Side-chain replacements in a nanobody against peptide deformylase

The target is bacterial peptide deformylase: MSLEILTFPNKQLKEKSKEIKKISKTHEQLVREMFQTMYEAGGIGLAAPQVGELIRLVVVDVPIVNPINPEKQTPDPVCFINPLVISGQGQAETEEGCLSCPELIVKVTRFDWIELQYLDLEGNQHINPFTGLKAVCIQHEIDHLNGVLLVDKVTRLERDLYRNKRIKIAETEKDLENVI

The starting nanobody, numbered sequentially, is: EVQLLESGGGLVQPGGSLRLSCAASGRTISTYTVGWFRQAPGKGREFVATITGPWDNTYYGDSVKGRFTISRDNSKNTAYLQMNSLRAEDTAVYYCAAMRGAFYLGTRPEYYFYWGQGTQVTVSS

Co-folded model of the target and the binder:
Amino acid sequence: MSLEILTFPNKQLKEKSKEIKKISKTHEQLVREMFQTMYEAGGIGLAAPQVGELIRLVVVDVPIVNPINPEKQTPDPVCFINPLVISGQGQAETEEGCLSCPELIVKVTRFDWIELQYLDLEGNQHINPFTGLKAVCIQHEIDHLNGVLLVDKVTRLERDLYRNKRIKIAETEKDLENVI
Amino acid sequence: EVQLLESGGGLVQPGGSLRLSCAASGRTISTYTVGWFRQAPGKGREFVATITGPWDNTYYGDSVKGRFTISRDNSKNTAYLQMNSLRAEDTAVYYCAAMRGAFYLGTRPEYYFYWGQGTQVTVSS
Repeated sequence: MSLEILTFPNKQLKEKSKEIKKISKTHEQLVREMFQTMYEAGGIGLAAPQVGELIRLVVVDVPIVNPINPEKQTPDPVCFINPLVISGQGQAETEEGCLSCPELIVKVTRFDWIELQYLDLEGNQHINPFTGLKAVCIQHEIDHLNGVLLVDKVTRLERDLYRNKRIKIAETEKDLENVI
Repeated sequence: EVQLLESGGGLVQPGGSLRLSCAASGRTISTYTVGWFRQAPGKGREFVATITGPWDNTYYGDSVKGRFTISRDNSKNTAYLQMNSLRAEDTAVYYCAAMRGAFYLGTRPEYYFYWGQGTQVTVSS
């Protein structure tokens, strides 16, 4: 069952998510729902605050591409609980979008290599390196846990224009609902 | 799993037009980012155009901006590259690629998960 993805200017997206102290069956169910929501939306990552849960939980699936046969790819779903980037190297400059910032593309610089501390759903602690698109994706999702959106990374003029656009869209959607 | 098949390539005179198609099967790609890349003999793979889903943001390489238009038809699960005012330097194998990450502009080929086999475009008099 897919969840509703919250979009800017919803204020809950700006709140800082809380650490998970006890992992439970409720978190396992949420992870399953978040993956389904992510896949249906066409995403490669999703953070719990984007679905209205202010907890430090992220799901990512950046497929592994077979180097011998690049037409084949292997799903690589991973859940990160309480993720923390403990070191980073390099630079990747990418144009990023976000399910919670519809139609907005922002040029962002991220580490292209990170060392990440996190828990899995069984509560085991990991410290692992990540590179490439997966590293970029993890950093993007951690921003959500800290209440940081792509819209925060543009100029004030661009943000004001985008906000006005989003408000107009919300007004139009309310008008369509009232046509019943 | 997504499979991509390019078509529409061929021989055309300078100043002419071609429309490339990228038909997807296996899954609908309406929420995916689709990109076109090209590779001329002895050169690396060059970014041509990208269209993001579901909002269809478009971006073009500087060498093709104003001449090429990327689009898609979700009812046919197909992306297109309309190539106008073709020049000899546009001669290349053109590749269609796709990824989840619907919001990612995708100018970097290493970020794409799925690739077609390519279609040859030759521009000569």

Every structure and binding effect here is computed, not measured.

1. Q: Binder W55 rests on target L99, P102 and E103, and binder Y111 on target T94 and L133. Could you say whether W55->K/Y111->L is favourable for binding?
A: No, it is predicted to be strongly unfavourable. No reliable pose emerges. Losing two aromatic surfaces may be responsible, but their effects cannot be separated.

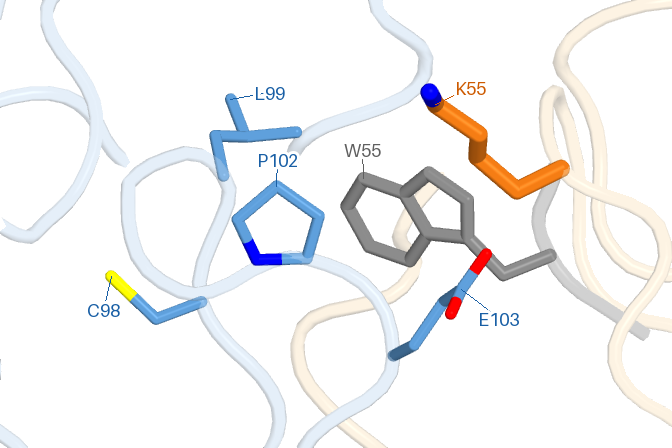
W55->K beside target L99, P102 and E103, with the old side chain gray, the new one orange and target residues blue. Here and below, any dashes link polar atoms that lie close in one sampled model; the text goes by what most predictions agree on, which may be fewer bonds.

2. Q: Binder V34 makes no steady contact, while Y104 lies against target T94, E96 and L133. Is V34->I/Y104->L favourable or unfavourable?
A: Neither; it looks neutral in the prediction, and the parent stays. I34 also lacks steady contact, and L104 keeps the tyrosine's partners, suggesting that this site accepts a hydrophobic side chain without a ring.

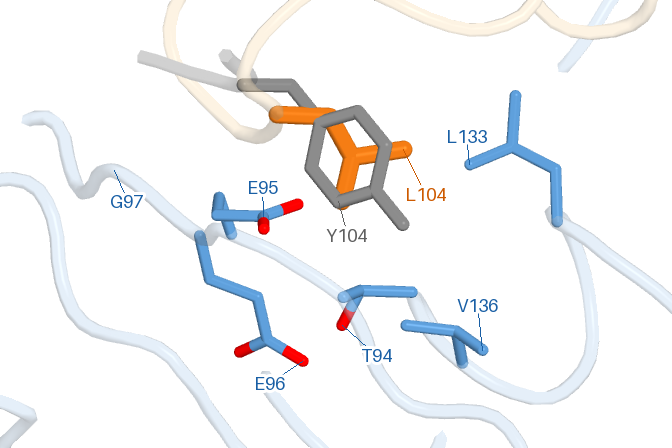
Y104->L beside target T94, E96 and L133.

3. Q: Binder R100 touches target Y39, G42 and G43, hydrogen-bonds to the G43 and D61 backbones, and forms a salt bridge with D61. Binder Y104 touches target T94, E96 and L133. Would you keep R100->N/Y104->L or drop it?
A: Drop it; predicted binding suffers badly. N100 keeps the bond to target G43 but loses D61, and L104 loses target T94. Since L104 is tolerated in candidate 2, the missing arginine is the likelier cause.

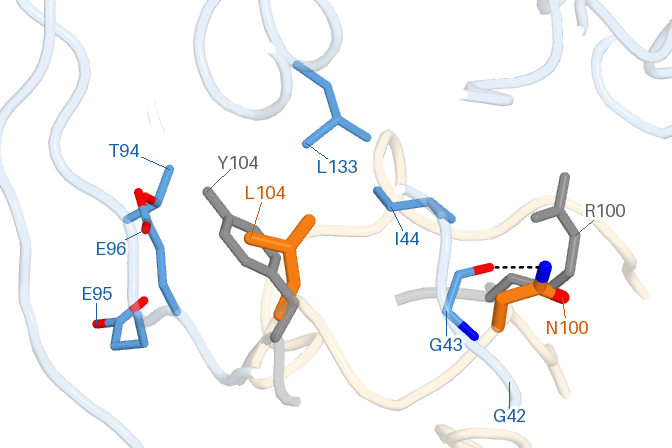
R100->N/Y104->L beside target G43, I44, E96 and L133.

4. Q: Binder F103 lies along target G97, C98 and L99, with a backbone hydrogen bond to G97. Binder F113 covers target I44 and P63. Is F103->I/F113->I a favourable change?
A: No, modelled binding weakens. I103 meets target I44 and H140 but loses the G97 bond, while I113 touches target P63 and bonds to Q73. Isoleucine branches close to the backbone, which may disturb the loop's fit.

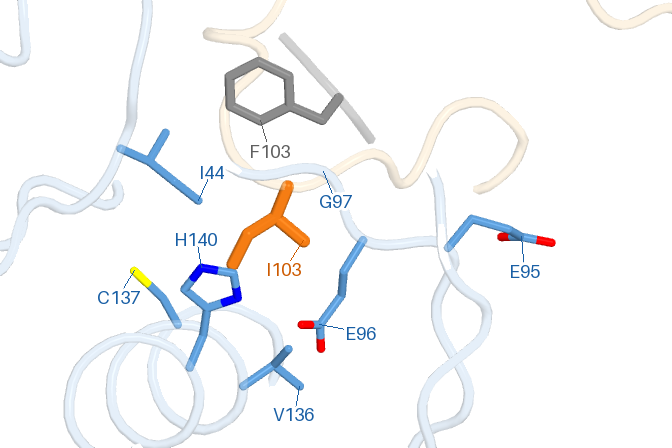
F103->I near target I44, G97 and H140, with the old binder laid onto the new pose.

5. Q: Binder Y104 and Y111 share target T94 and L133, and the former also reaches target E96. Does Y104->R/Y111->N help or harm binding?
A: It harms predicted binding. R104 only grazes target E95 and L133, N111 has no steady partner, and backbone bonds to target G42 and E95 disappear. Strongly polar side chains probably cover the leucine's greasy surface poorly.

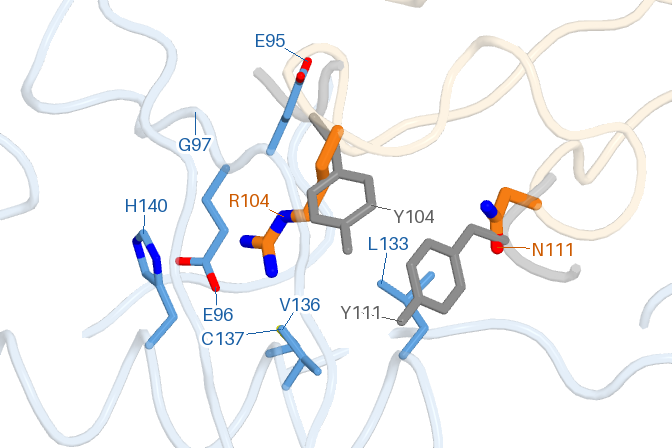
Y104->R/Y111->N near target E95, E96 and L133.

6. Q: Binder T31 touches target A41, and binder W55 covers target L99, P102 and E103. Is T31->M/W55->V one to keep?
A: Drop it; computed binding falls sharply. There is no dependable pose to inspect. As in candidate 1, binder position 55 loses its ring, a plausible shared cause.

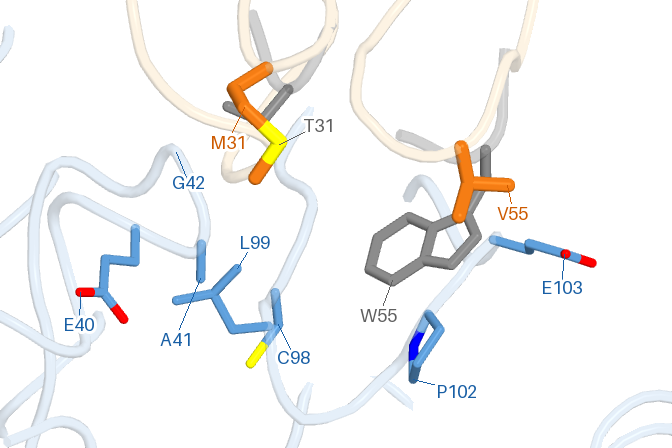
T31->M/W55->V near target A41, L99 and P102.

7. Q: Binder T31 sits against target A41, while binder R100 links target G43 and D61. Could you say whether T31->Y/R100->I favours binding?
A: No, the prediction is far worse, and the binder's placement is uncertain. Isoleucine cannot form the salt bridge, though the bulky tyrosine may also contribute.

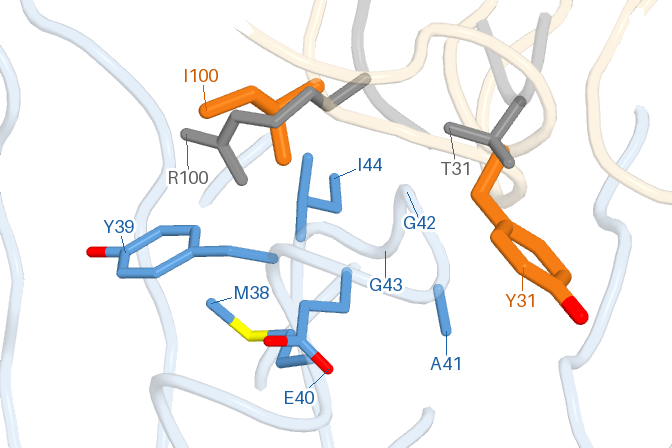
T31->Y/R100->I near target Y39, A41 and G43.

8. Q: Binder R100 pairs with target D61, and binder Y114 touches and hydrogen-bonds to target Q73. Is R100->Y/Y114->L favourable or unfavourable?
A: Strongly unfavourable, as modelled. No convincing complex forms, perhaps because the replacements remove both a positive charge and a hydrogen-bonding group from their partners.

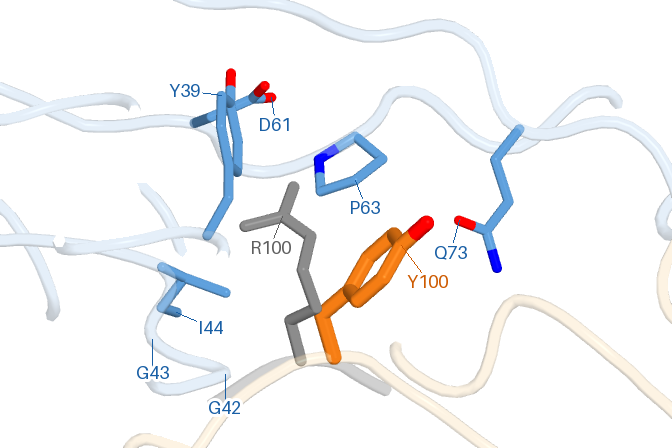
R100->Y near target Y39, G43 and D61.

9. Q: Binder A102 shares a backbone hydrogen bond with target G42, and binder Y114 engages target Q73. Would you keep A102->S/Y114->K?
A: Drop it; predicted binding suffers. S102 loses that bond and only brushes target G97 and C98, while K114 skims target E71 and Q73. The added hydroxyl may shift the loop, and flexible lysine may pack less well than a ring.

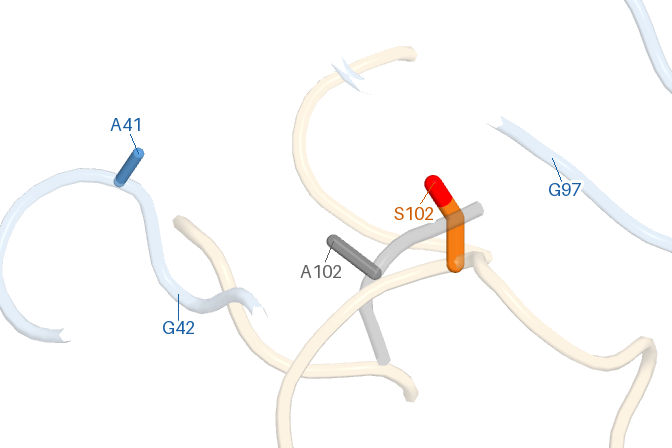
A102->S near target A41, G42 and G97.

10. Q: Binder L105 touches target E95 and I105 and bonds to the E95 backbone. Binder Y111 covers target T94 and L133. Is L105->M/Y111->S a favourable change?
A: No, binding is expected to weaken. M105 touches target E95 without the backbone bond, and S111 makes no lasting contact, probably because serine is too short.

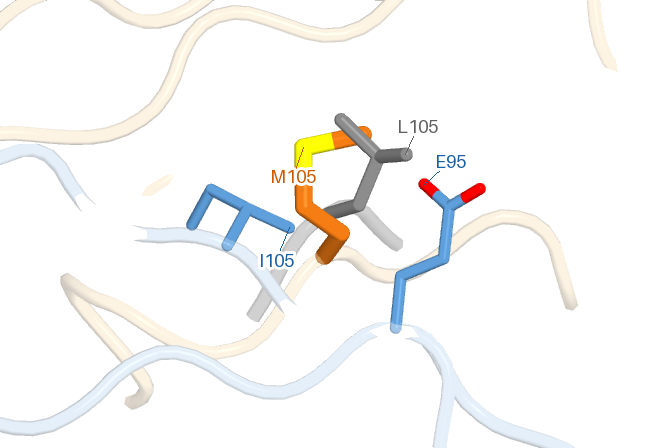
L105->M beside target E95 and I105.

11. Q: Binder W55 covers target L99, P102 and E103, while binder F103 lies along target G97, C98 and L99. Is W55->F/F103->M favourable or unfavourable?
A: Favourable in the prediction, and this candidate becomes the parent. F55 keeps the same partners. M103 retains the backbone bond to target G97 and reaches target I44, G45 and H140, while binder Y59 picks up target I105. Flexible, unbranched methionine may fit this pocket better, although neither replacement is tested alone.

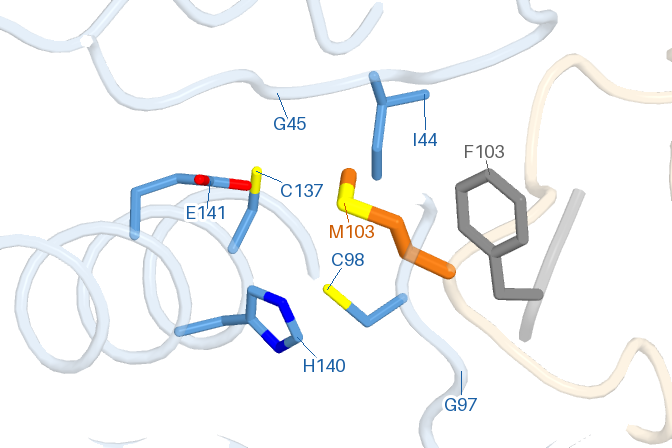
F103->M among target I44, G45, G97 and H140.

12. Q: Binder F55 rests on target L99, P102 and E103. Binder F113 now touches target I44, P63 and Q73, bonding to the last through its own backbone. Would you keep F55->L/F113->R or drop it?
A: Drop it; modelled binding is much poorer, with no trustworthy pose. Both patches offer nonpolar surface, including a proline, which may favour flat rings.

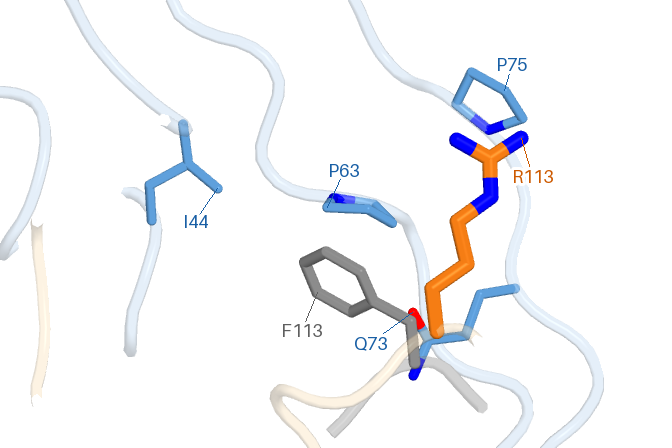
F113->R near target I44, P63 and Q73.

13. Q: Binder F55 touches target L99, P102 and E103. Binder Y104 now meets target I44, E96, L133, V136 and C137, hydrogen-bonding to the C137 backbone. Could you say whether F55->W/Y104->F is favourable?
A: Yes, predicted binding improves, and this becomes the parent, with M103 retained. W55 adds target C98, F104 exchanges target C137 for T94, and binder T31 gains a bond to the target E40 backbone. The largely hydrophobic pocket seems not to need the hydroxyl, but the restored tryptophan may share the credit.

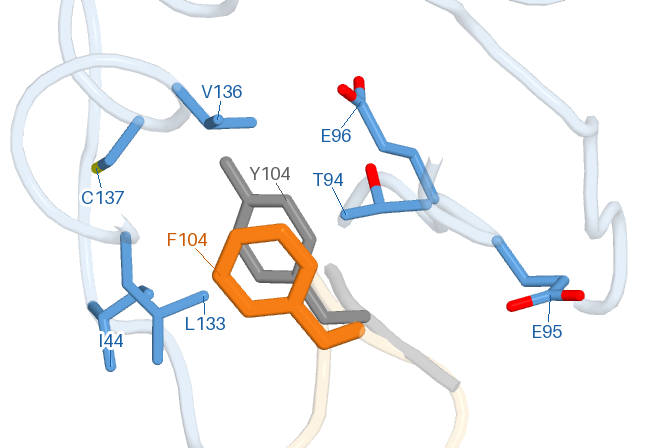
Y104->F among target I44, T94, L133, V136 and C137.

14. Q: Binder N57 only grazes target E103, while binder L105 touches target E95 and bonds to its backbone. Does N57->D/L105->V help or harm?
A: It harms computed binding. V105 keeps the bond and adds target I105, which D57 brushes. Elsewhere, binder T31 loses its bond to target E40, and binder F104 loses target T94. A new negative charge near target E103 may be unwelcome.

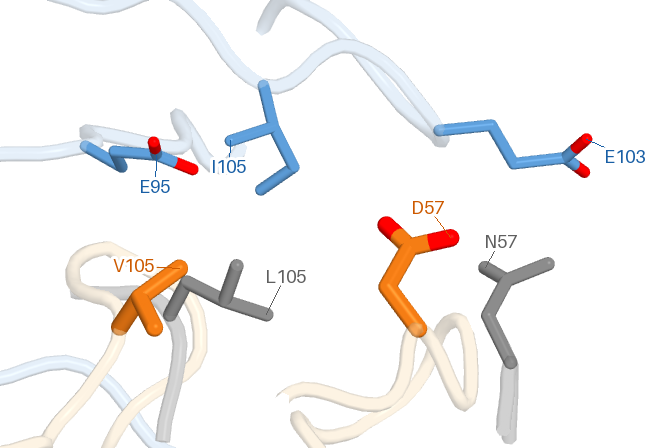
N57->D/L105->V near target E95, E103 and I105.

15. Q: Binder F104 sits among target I44, T94, E96, L133 and V136, and binder L105 bonds to target E95. Is F104->W/L105->Y worth keeping?
A: Drop it; predicted binding declines. W104 only skims target E95, E96 and G97, and Y105 scarcely reaches target E95. The backbone bonds to target E95 and G97 vanish, suggesting that the larger rings stop the loop from seating.

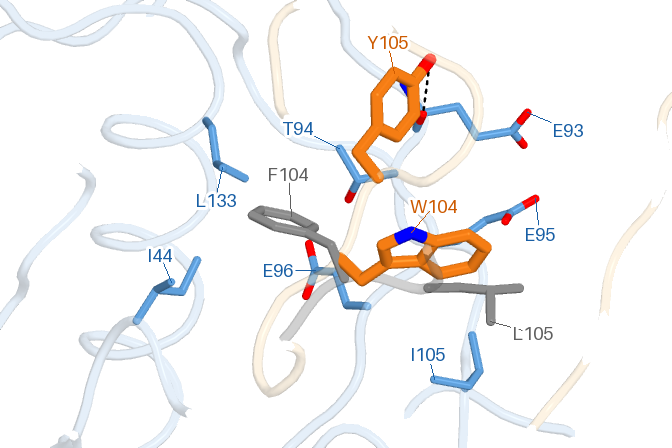
F104->W/L105->Y near target E95, E96, I105 and L133.

16. Q: Binder N57 brushes target E103. Binder M103 meets target I44, C137 and H140 and bonds to the G97 backbone. Is N57->P/M103->F a favourable change?
A: No, it is modelled as unfavourable. P57 has no steady partner, yet F103 keeps methionine's contacts and adds target E96, so contacts explain little. A preference for methionine would agree with candidate 11, but proline may also strain its own loop.

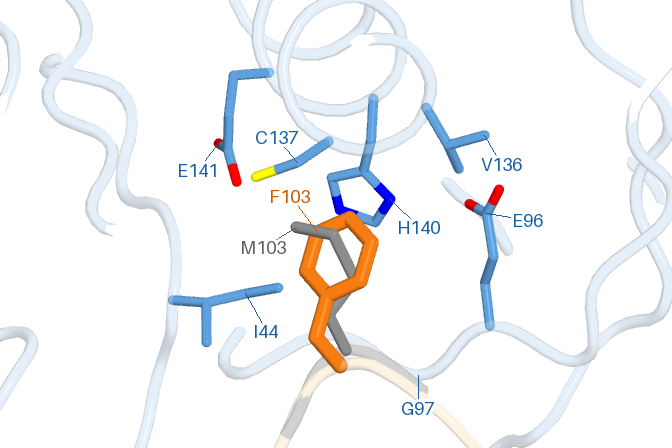
M103->F among target I44, E96, C137 and H140.

17. Q: Binder T31 touches target E40 and A41 and hydrogen-bonds to the E40 and G42 backbones. Binder N57 grazes target E103. Is T31->D/N57->S favourable or unfavourable?
A: Strongly unfavourable in the prediction. D31 keeps only faint contact, S57 has no steady partner, and binder A102 loses its bond to target G42. Charged aspartate cannot donate a hydrogen bond as threonine does, and target E40 may repel it.

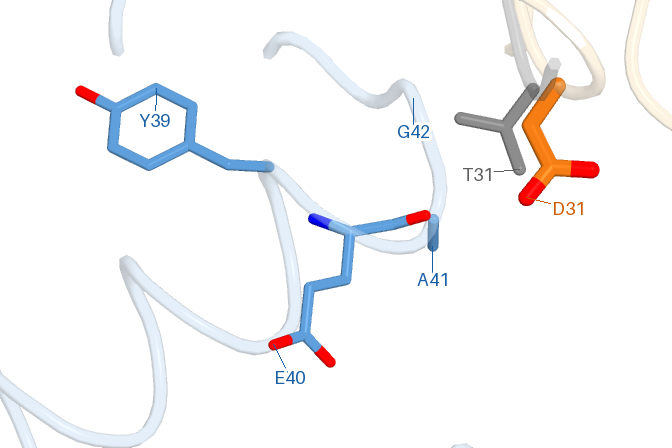
T31->D beside target E40, A41 and G42.

18. Q: Binder R100 lies against target Y39, G42, G43 and I44 and pairs with D61, while binder Y114 now lacks steady contact. Would you keep R100->I/Y114->D or drop it?
A: Drop it; expected binding falls steeply, and the pose cannot be trusted. The lost arginine is again the likeliest cause, though the added acid may contribute.

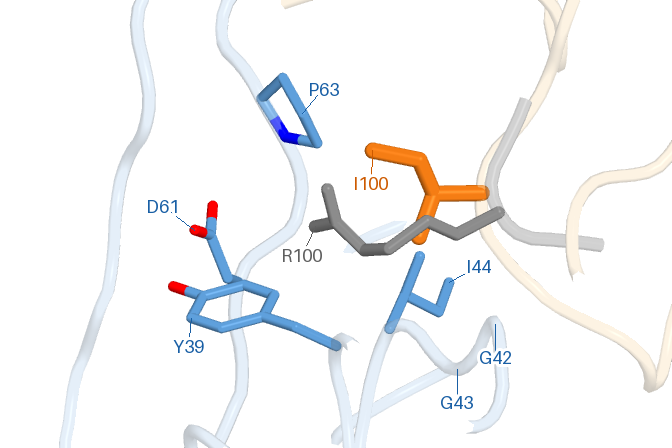
R100->I near target Y39, G43 and D61, with the variant laid onto the earlier design's pose.

The best design overall is candidate 13, which carries F103->M/Y104->F relative to the start and is predicted to bind better, with moderate confidence in its interface: EVQLLESGGGLVQPGGSLRLSCAASGRTISTYTVGWFRQAPGKGREFVATITGPWDNTYYGDSVKGRFTISRDNSKNTAYLQMNSLRAEDTAVYYCAAMRGAMFLGTRPEYYFYWGQGTQVTVSS

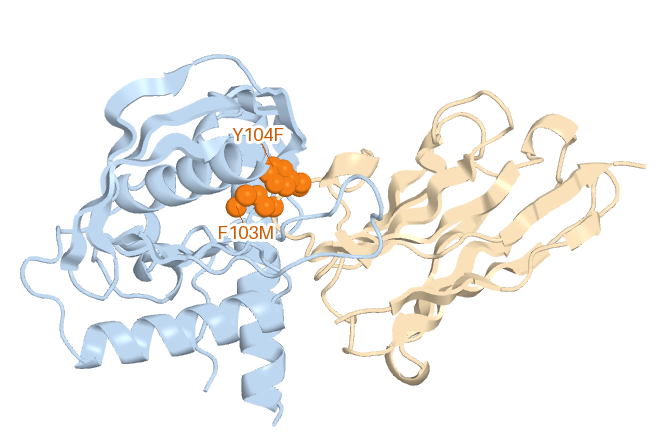
The final complex, with the target pale blue, the binder pale orange and side chains that differ from the start as orange spheres.

What does this target want from a binder? The predictions favour an interface carried mainly by CDR3, the third binding loop. Arginine at binder position 100 pairs with target D61, and the loop's backbone bonds to target G42, E95, G97 and C98. On the binder, they favour alanine at 102, flexible methionine at 103, a moderately sized hydrophobe such as phenylalanine at 104, and leucine at 105. Aromatic rings at 55, 111 and 113 cover the surrounding patches, and threonine at 31 supplies hydrogen bonds.

Because the replacements come in pairs, these individual preferences remain inferences. The predictions argue against removing R100 or the flanking rings, enlarging 104 and 105 together, putting a charge at 104, or placing acids at 31 and 57, close to the target's glutamates.